# Fitting a helical minibinder to ribonuclease VapC

The surface this binder covers on ribonuclease VapC, from Planctomycetota, is mostly helical. Leucines and a tryptophan form an oily patch, bordered by charged side chains and loops with exposed backbone.

Target sequence: MIVVDAGVALKWLLPEDGAEAARDLLAGGNPLLMPSVAGVEVPGAVLRKLRAGLLDEAEAKQCIALWDDLLRENVRVVSVEELLDSAVRIAISCSHPLIDCLYVAAAAKLGAPLVTADAELQGRCKRAHKRIVLLGAAVPH

The binder has 72 residues in three helices. Helix 1 lies along the patch, and helix 3 meets its edge.

Starting binder: MEAREAYRERNRRILLRLELLELFHYVFQNGLREYRDILPEFERRGKEDGYSPEEIEETFEEVMAEIEEAAQ

All structures and effects here are computed rather than measured, and real binding may differ. Each step alters the working design, meaning the best one so far.

## Step 1: N11→H and F28→Y

Problem: Does this variant outperform the starting design in predicted binding?

Solution: No, it underperforms badly. In helix 1, N11 originally hydrogen-bonds to the target's N74 and L26 backbone, while F28 rests against its D56 and E59. Both replacements are larger, but the variant cannot be placed reliably, so the cause stays unclear.

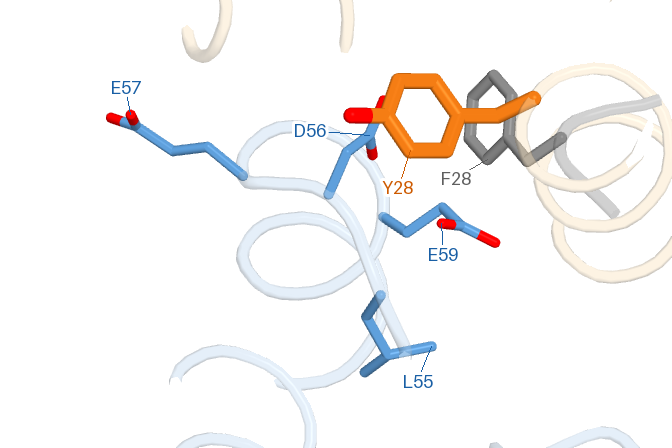
F28→Y overlaid on the earlier pose near target D56 and E59, with the old side chain gray, the new one orange and target residues blue. Each close-up shows one of several predicted models, with close polar atoms joined by dashes; the discussion ignores those that don't recur across predictions.

## Step 2: R10→M

Problem: Keep or toss, going by modelled binding?

Solution: Toss; it worsens. Arginine in helix 1 leans on the target's E73 and hydrogen-bonds to its backbone. Methionine retains only a main-chain bond to target N74, probably because its side chain has no hydrogen-bond donor.

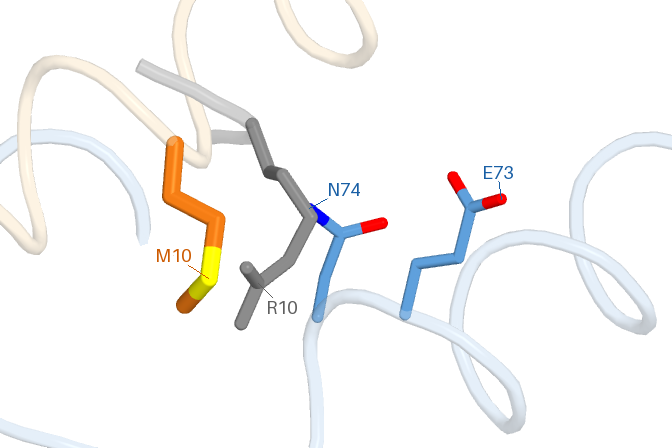
R10→M beside target E73 and N74.

## Step 3: N11→M and I14→V

Problem: How do these changes affect the computed thermodynamic favourability of binding?

Solution: It drops sharply. Methionine cannot reproduce N11's side-chain hydrogen bonds, and valine offers less bulk where I14 meets the target's L66, L70 and N74. Either might matter, but the variant's placement is too uncertain to tell.

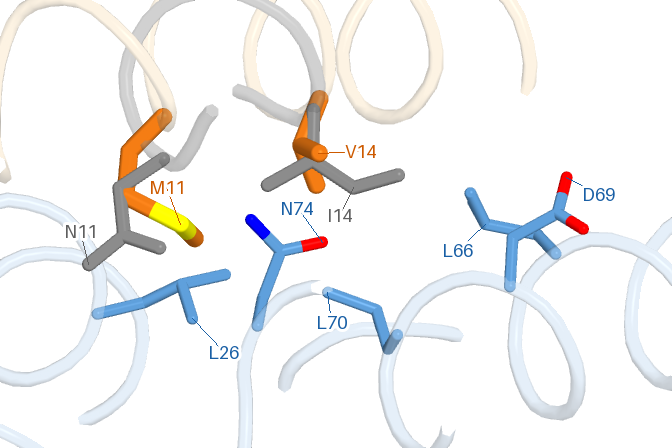
N11→M and I14→V near target L26, L66, L70 and N74.

## Step 4: N11→R and L21→T

Problem: Is this variant predicted to outperform the working design?

Solution: No, it falls far short. Arginine is much longer than N11, and threonine is smaller and more polar than L21, which nestles among the target's L13, C63 and L66. No trustworthy arrangement emerges, so poor fit is only a guess.

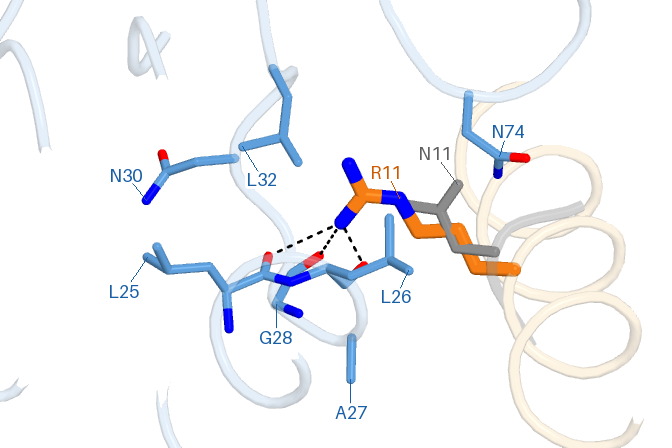
N11→R near target L26, N30, L32 and N74.

## Step 5: V63→E

Problem: Keep or toss, for expected binding?

Solution: Keep; it improves. Valine in helix 3 merely touches the target's Q62, whereas glutamate hydrogen-bonds to it, plausibly a better match for a polar amide. Binder L21 also reaches Q62, and binder A70 reaches target A58. E63 joins the working design.

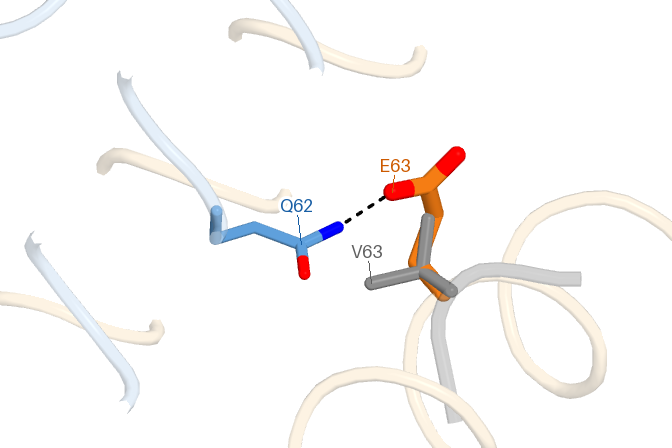
V63→E beside target Q62.

## Step 6: Y35→M and E66→A

Problem: What happens to the predicted favourability of binding?

Solution: It goes down. Y35 in helix 2 hydrogen-bonds to the target's D56, and E66 in helix 3 to its Q62. Neither nonpolar replacement holds a lasting contact. Losing these bonds may explain the decline, though their shares cannot be separated.

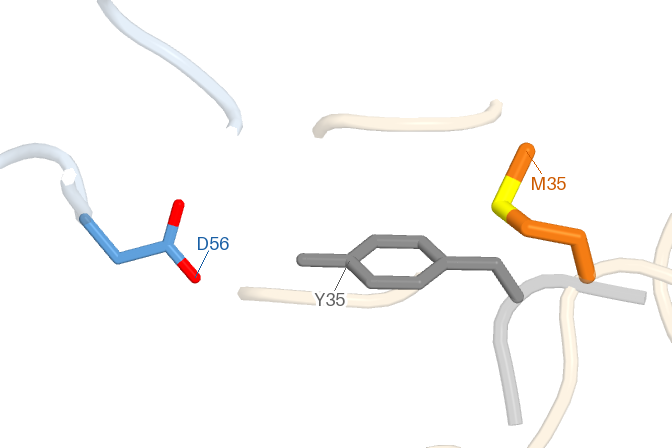
Y35→M near target D56.

## Step 7: L15→Y

Problem: Does the variant beat the working design in modelled binding?

Solution: No, it underperforms. Leucine in helix 1 fits against the target's R23, L26 and A27, while tyrosine only grazes R23. Binder Y7 also loses its backbone bonds to target L32 and N74, suggesting that the bulky ring unsettles this end of the helix.

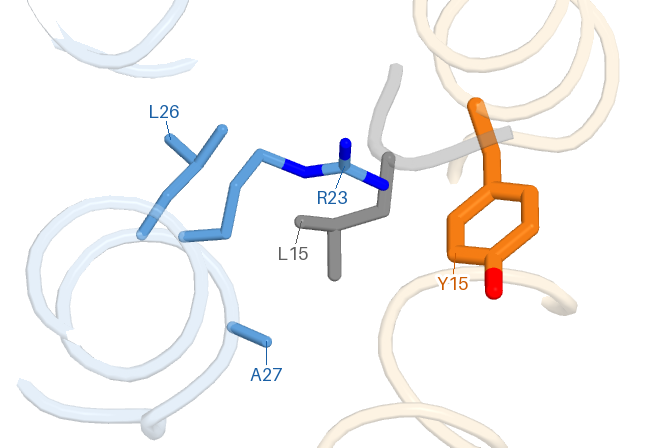
L15→Y near target R23, L26 and A27.

## Step 8: Y7→V and F28→K

Problem: Keep or toss, judging by computed binding?

Solution: Keep both; it improves. Valine gives up tyrosine's bonds to the target's L32 and N74 backbone and settles against its G29 and P31. Lysine trades phenylalanine's contacts with target L54 and L55 for a salt bridge to D56, still touching E59. Positive charge seems suited to that acidic edge, but the gain belongs to the pair.

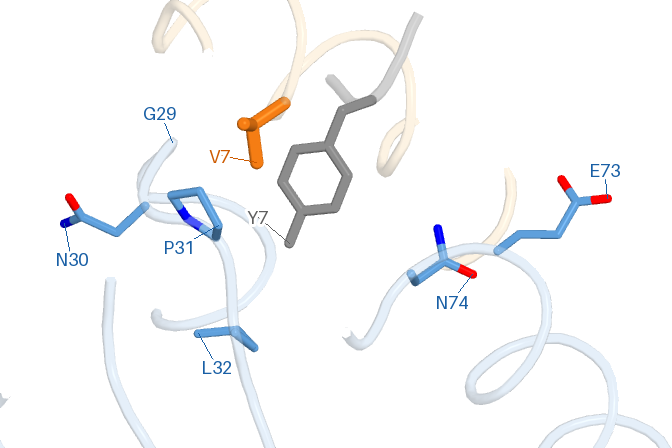
Y7→V near target G29, P31, L32 and N74.

## Step 9: I14→Y and L18→A

Problem: How does the expected favourability of binding respond?

Solution: It falls steeply. Tyrosine extends I14's reach to the target's L66 and D69 and hydrogen-bonds to E73. Alanine, though, only skims the target W12 that L18 presses against. Farther along, binder L21 and H25 lose their hold on target L13. A hollow at 18 or crowding at 14 could be responsible.

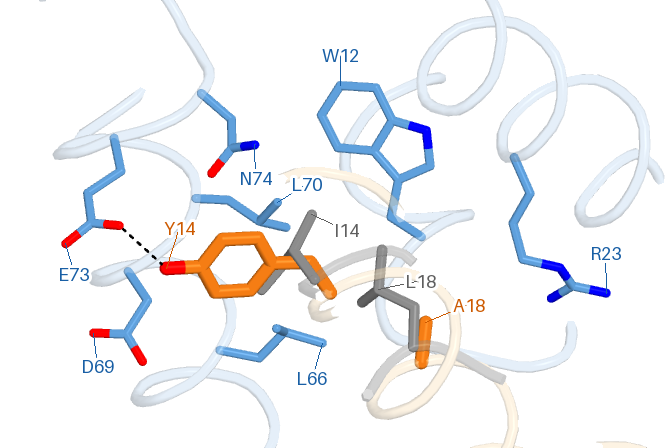
I14→Y and L18→A near target W12, L66, L70 and E73.

## Step 10: V7→I and E66→D

Problem: Does this variant outperform the working design in predicted binding?

Solution: No, they perform alike. Isoleucine adds the target's N30 to valine's loop contacts, and aspartate, like glutamate at this stage, only brushes target Q62. Both swaps preserve the chemistry, and neither is carried forward.

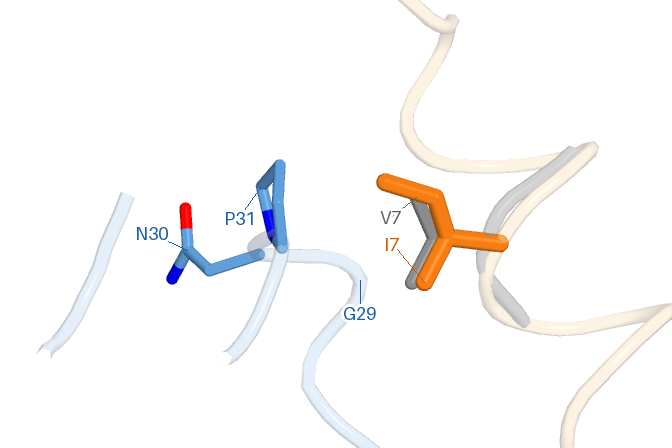
V7→I beside target G29, N30 and P31.

## Step 11: E22→Q and E66→F

Problem: Keep or toss, as far as modelled binding goes?

Solution: Keep both; it improves. In helix 1, glutamine exchanges E22's salt bridge with the target's R23 for hydrogen bonds to the backbone of its K11, W12 and L14. An amide can donate to carbonyls, which a carboxylate cannot. Phenylalanine turns a glancing contact into a broad one across target K61, Q62 and A65. Either or both may drive the gain.

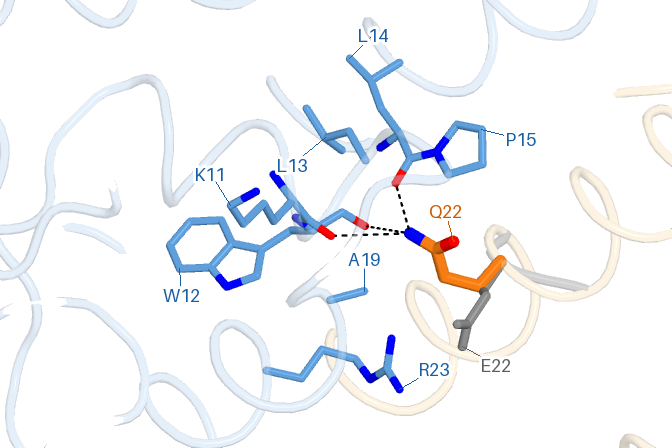
E22→Q near target K11, W12, L14 and R23.

## Step 12: R17→K

Problem: How is the computed favourability of binding affected?

Solution: It is essentially unaffected, and R17 stays. Both residues lie against the target's L66 and form a salt bridge with its D69. A long stalk with a positive tip appears sufficient at this helix 1 position.

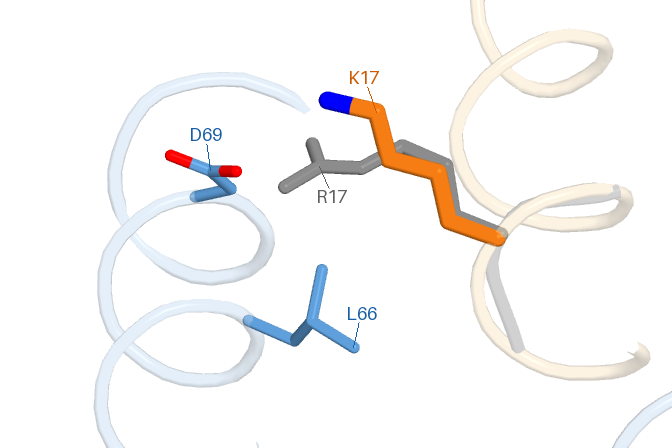
R17→K beside target L66 and D69.

## Step 13: R10→Q and F24→R

Problem: Is this variant expected to outperform the working design?

Solution: No, it underperforms. Glutamine preserves R10's bond to the target's E73 backbone, while arginine replaces F24's ring contact with target Q62 by a hydrogen bond. Elsewhere, binder L18 leaves target L70, and binder I67 leaves target A58. Looser packing is a possible cause, but neither change is isolated.

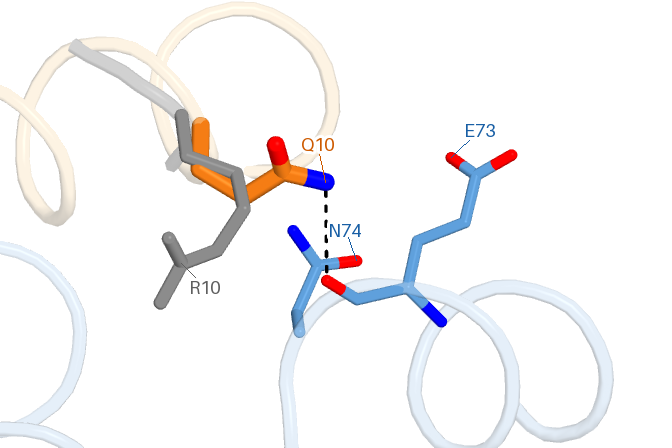
R10→Q beside target E73 and N74.

## Step 14: N11→R and Q22→D

Problem: Keep or toss, on predicted binding?

Solution: Toss; it worsens greatly. Arginine keeps the bond to the target's L26 backbone and reaches N30 and L32, but loses the hydrogen bond to N74. Aspartate abandons Q22's backbone bonds for a salt bridge with target R23. The new contacts apparently cannot replace those the amides make.

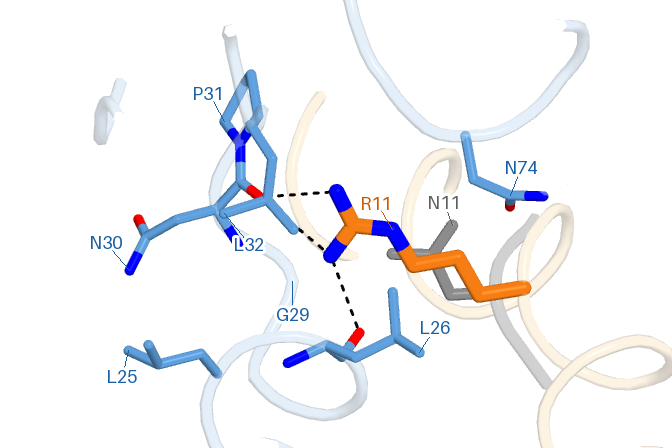
N11→R among target L26, N30, L32 and N74.

## Step 15: R4→K

Problem: What does this change do to the modelled favourability of binding?

Solution: It stays about level, so R4 remains. Early in helix 1, arginine hydrogen-bonds to the target's N30 and G28 backbone. Lysine retains only the contact with target G29, suggesting that those peripheral bonds add little.

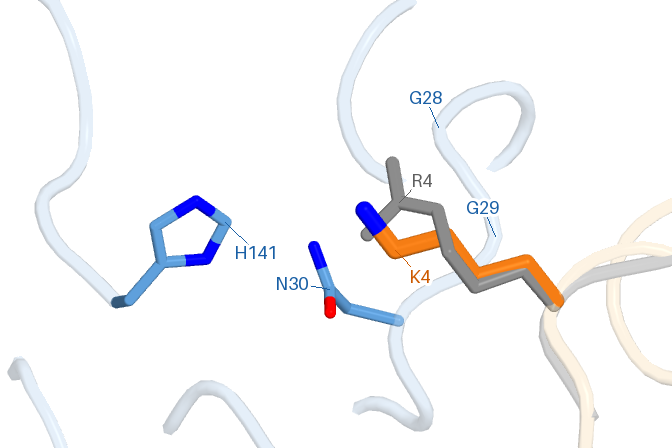
R4→K near target G28, G29 and N30.

## Step 16: E2→S

Problem: Does the variant outperform the working design in computed binding?

Solution: No, they perform alike, and E2 stays. Serine drops the salt bridge between the binder's opening loop and the target's R76. Exposed charge pairs compete with water, which may explain the indifference.

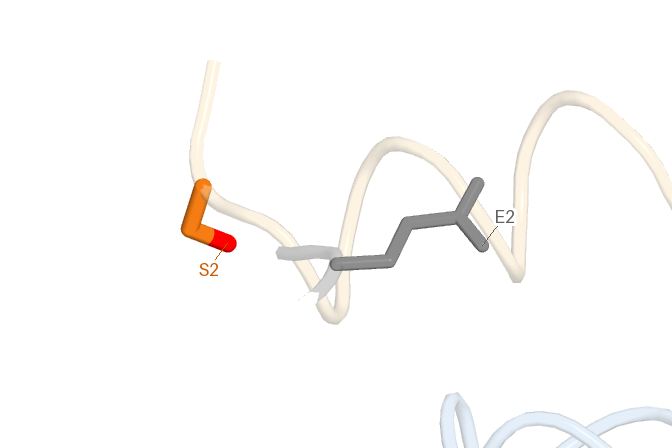
E2→S with the old binder overlaid on the new pose and no target residue near enough to draw.

## Step 17: I14→L and A70→I

Problem: Keep or toss, in terms of expected binding?

Solution: Toss; it worsens. Leucine keeps I14's neighbours and adds the target's L26, while isoleucine in helix 3 meets the same target A58 and K61 as alanine. These contacts do not explain the decline, although binder F24 separates from target Q62 and binder L18 shifts from target L70 to L66.

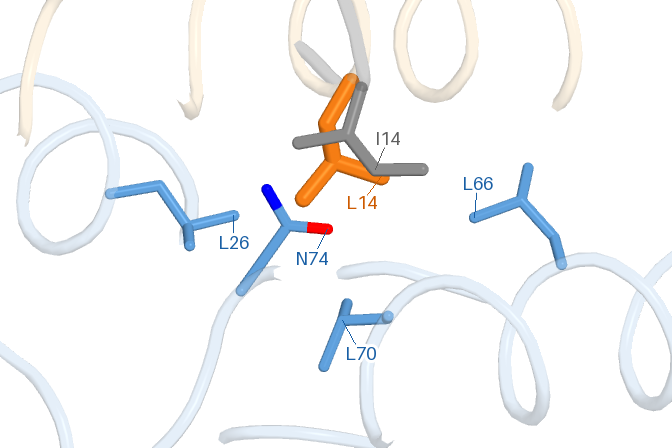
I14→L among target L26, L66, L70 and N74.

## Step 18: R4→K and E57→Q

Problem: How does the predicted favourability of binding change?

Solution: It is effectively unchanged, and neither change is kept. Lysine again touches the target's G29 without arginine's hydrogen bonds. Position 57 in helix 3 has no consistent target partner as either glutamate or glutamine.

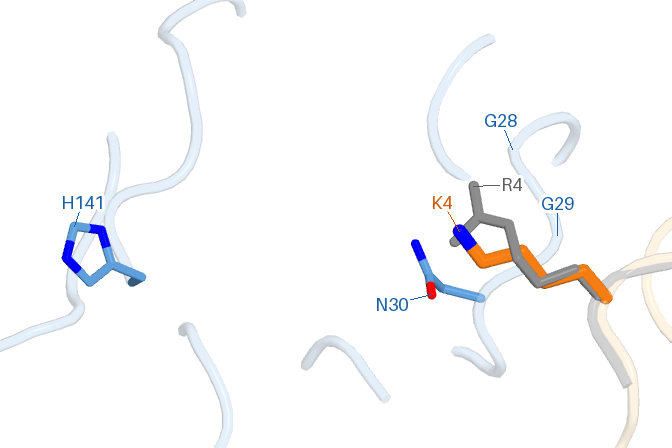
R4→K beside target G28, G29 and N30.

## Step 19: I14→N

Problem: Does this variant outperform the working design in modelled binding?

Solution: No, they perform alike, and I14 stays. Asparagine swaps isoleucine's snug contact with the target's L70 and N74 for hydrogen bonds to its E73 and N74. The position seems to straddle oily and polar surface, making this an even trade.

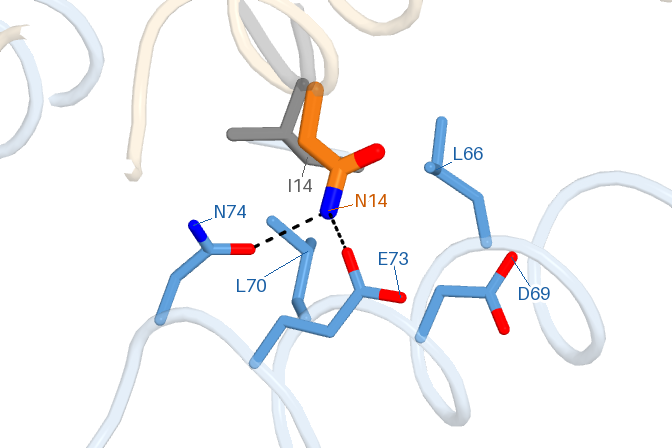
I14→N near target L70, E73 and N74.

## What this target wants

The best design emerges from step 11 and carries Y7→V, E22→Q, F28→K, V63→E and E66→F. It is predicted to bind far better than the start, with a confidently modelled interface.

Final binder: MEAREAVRERNRRILLRLELLQLFHYVKQNGLREYRDILPEFERRGKEDGYSPEEIEETFEEEMAFIEEAAQ

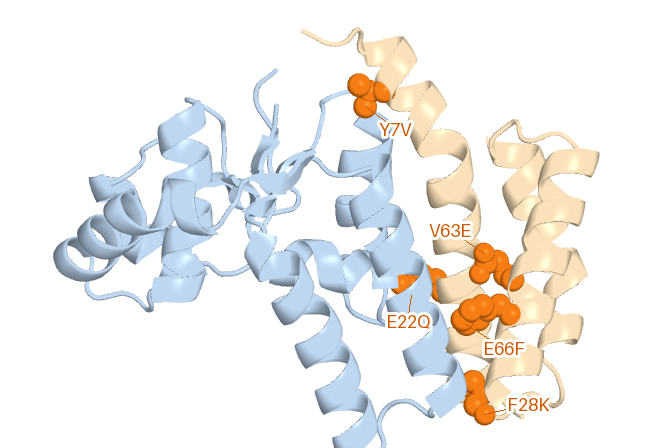
The final complex, with the target pale blue, the binder pale orange and side chains that differ from the start as orange spheres.

The predictions favour a leucine core along helix 1, with binder L15, L18 and L21 covering the target's L26, W12 and L13. Compact amides flank it: binder N11 links the target's L26 backbone and N74, while Q22 engages the backbone around target W12. Every variant replacing N11 fares far worse, though each includes a second change. Binder H25 and Q29 also contact the target's P15 loop, but go untested.

Around the core, the models favour arginine over methionine at binder position 10, a positive residue at 17 for target D69, and lysine at 28 for target D56, the last tested alongside valine at 7. In helix 3, they favour glutamate at 63 for target Q62 and, together with Q22, phenylalanine at 66. Binder positions 2, 4 and 57 tolerate the swaps tried, and 14 accepts isoleucine or asparagine.

The predictions argue against tyrosine at 15 and methionine at 10. On the less certain evidence of paired changes, they also discourage enlarging N11 or shrinking L18 and L21.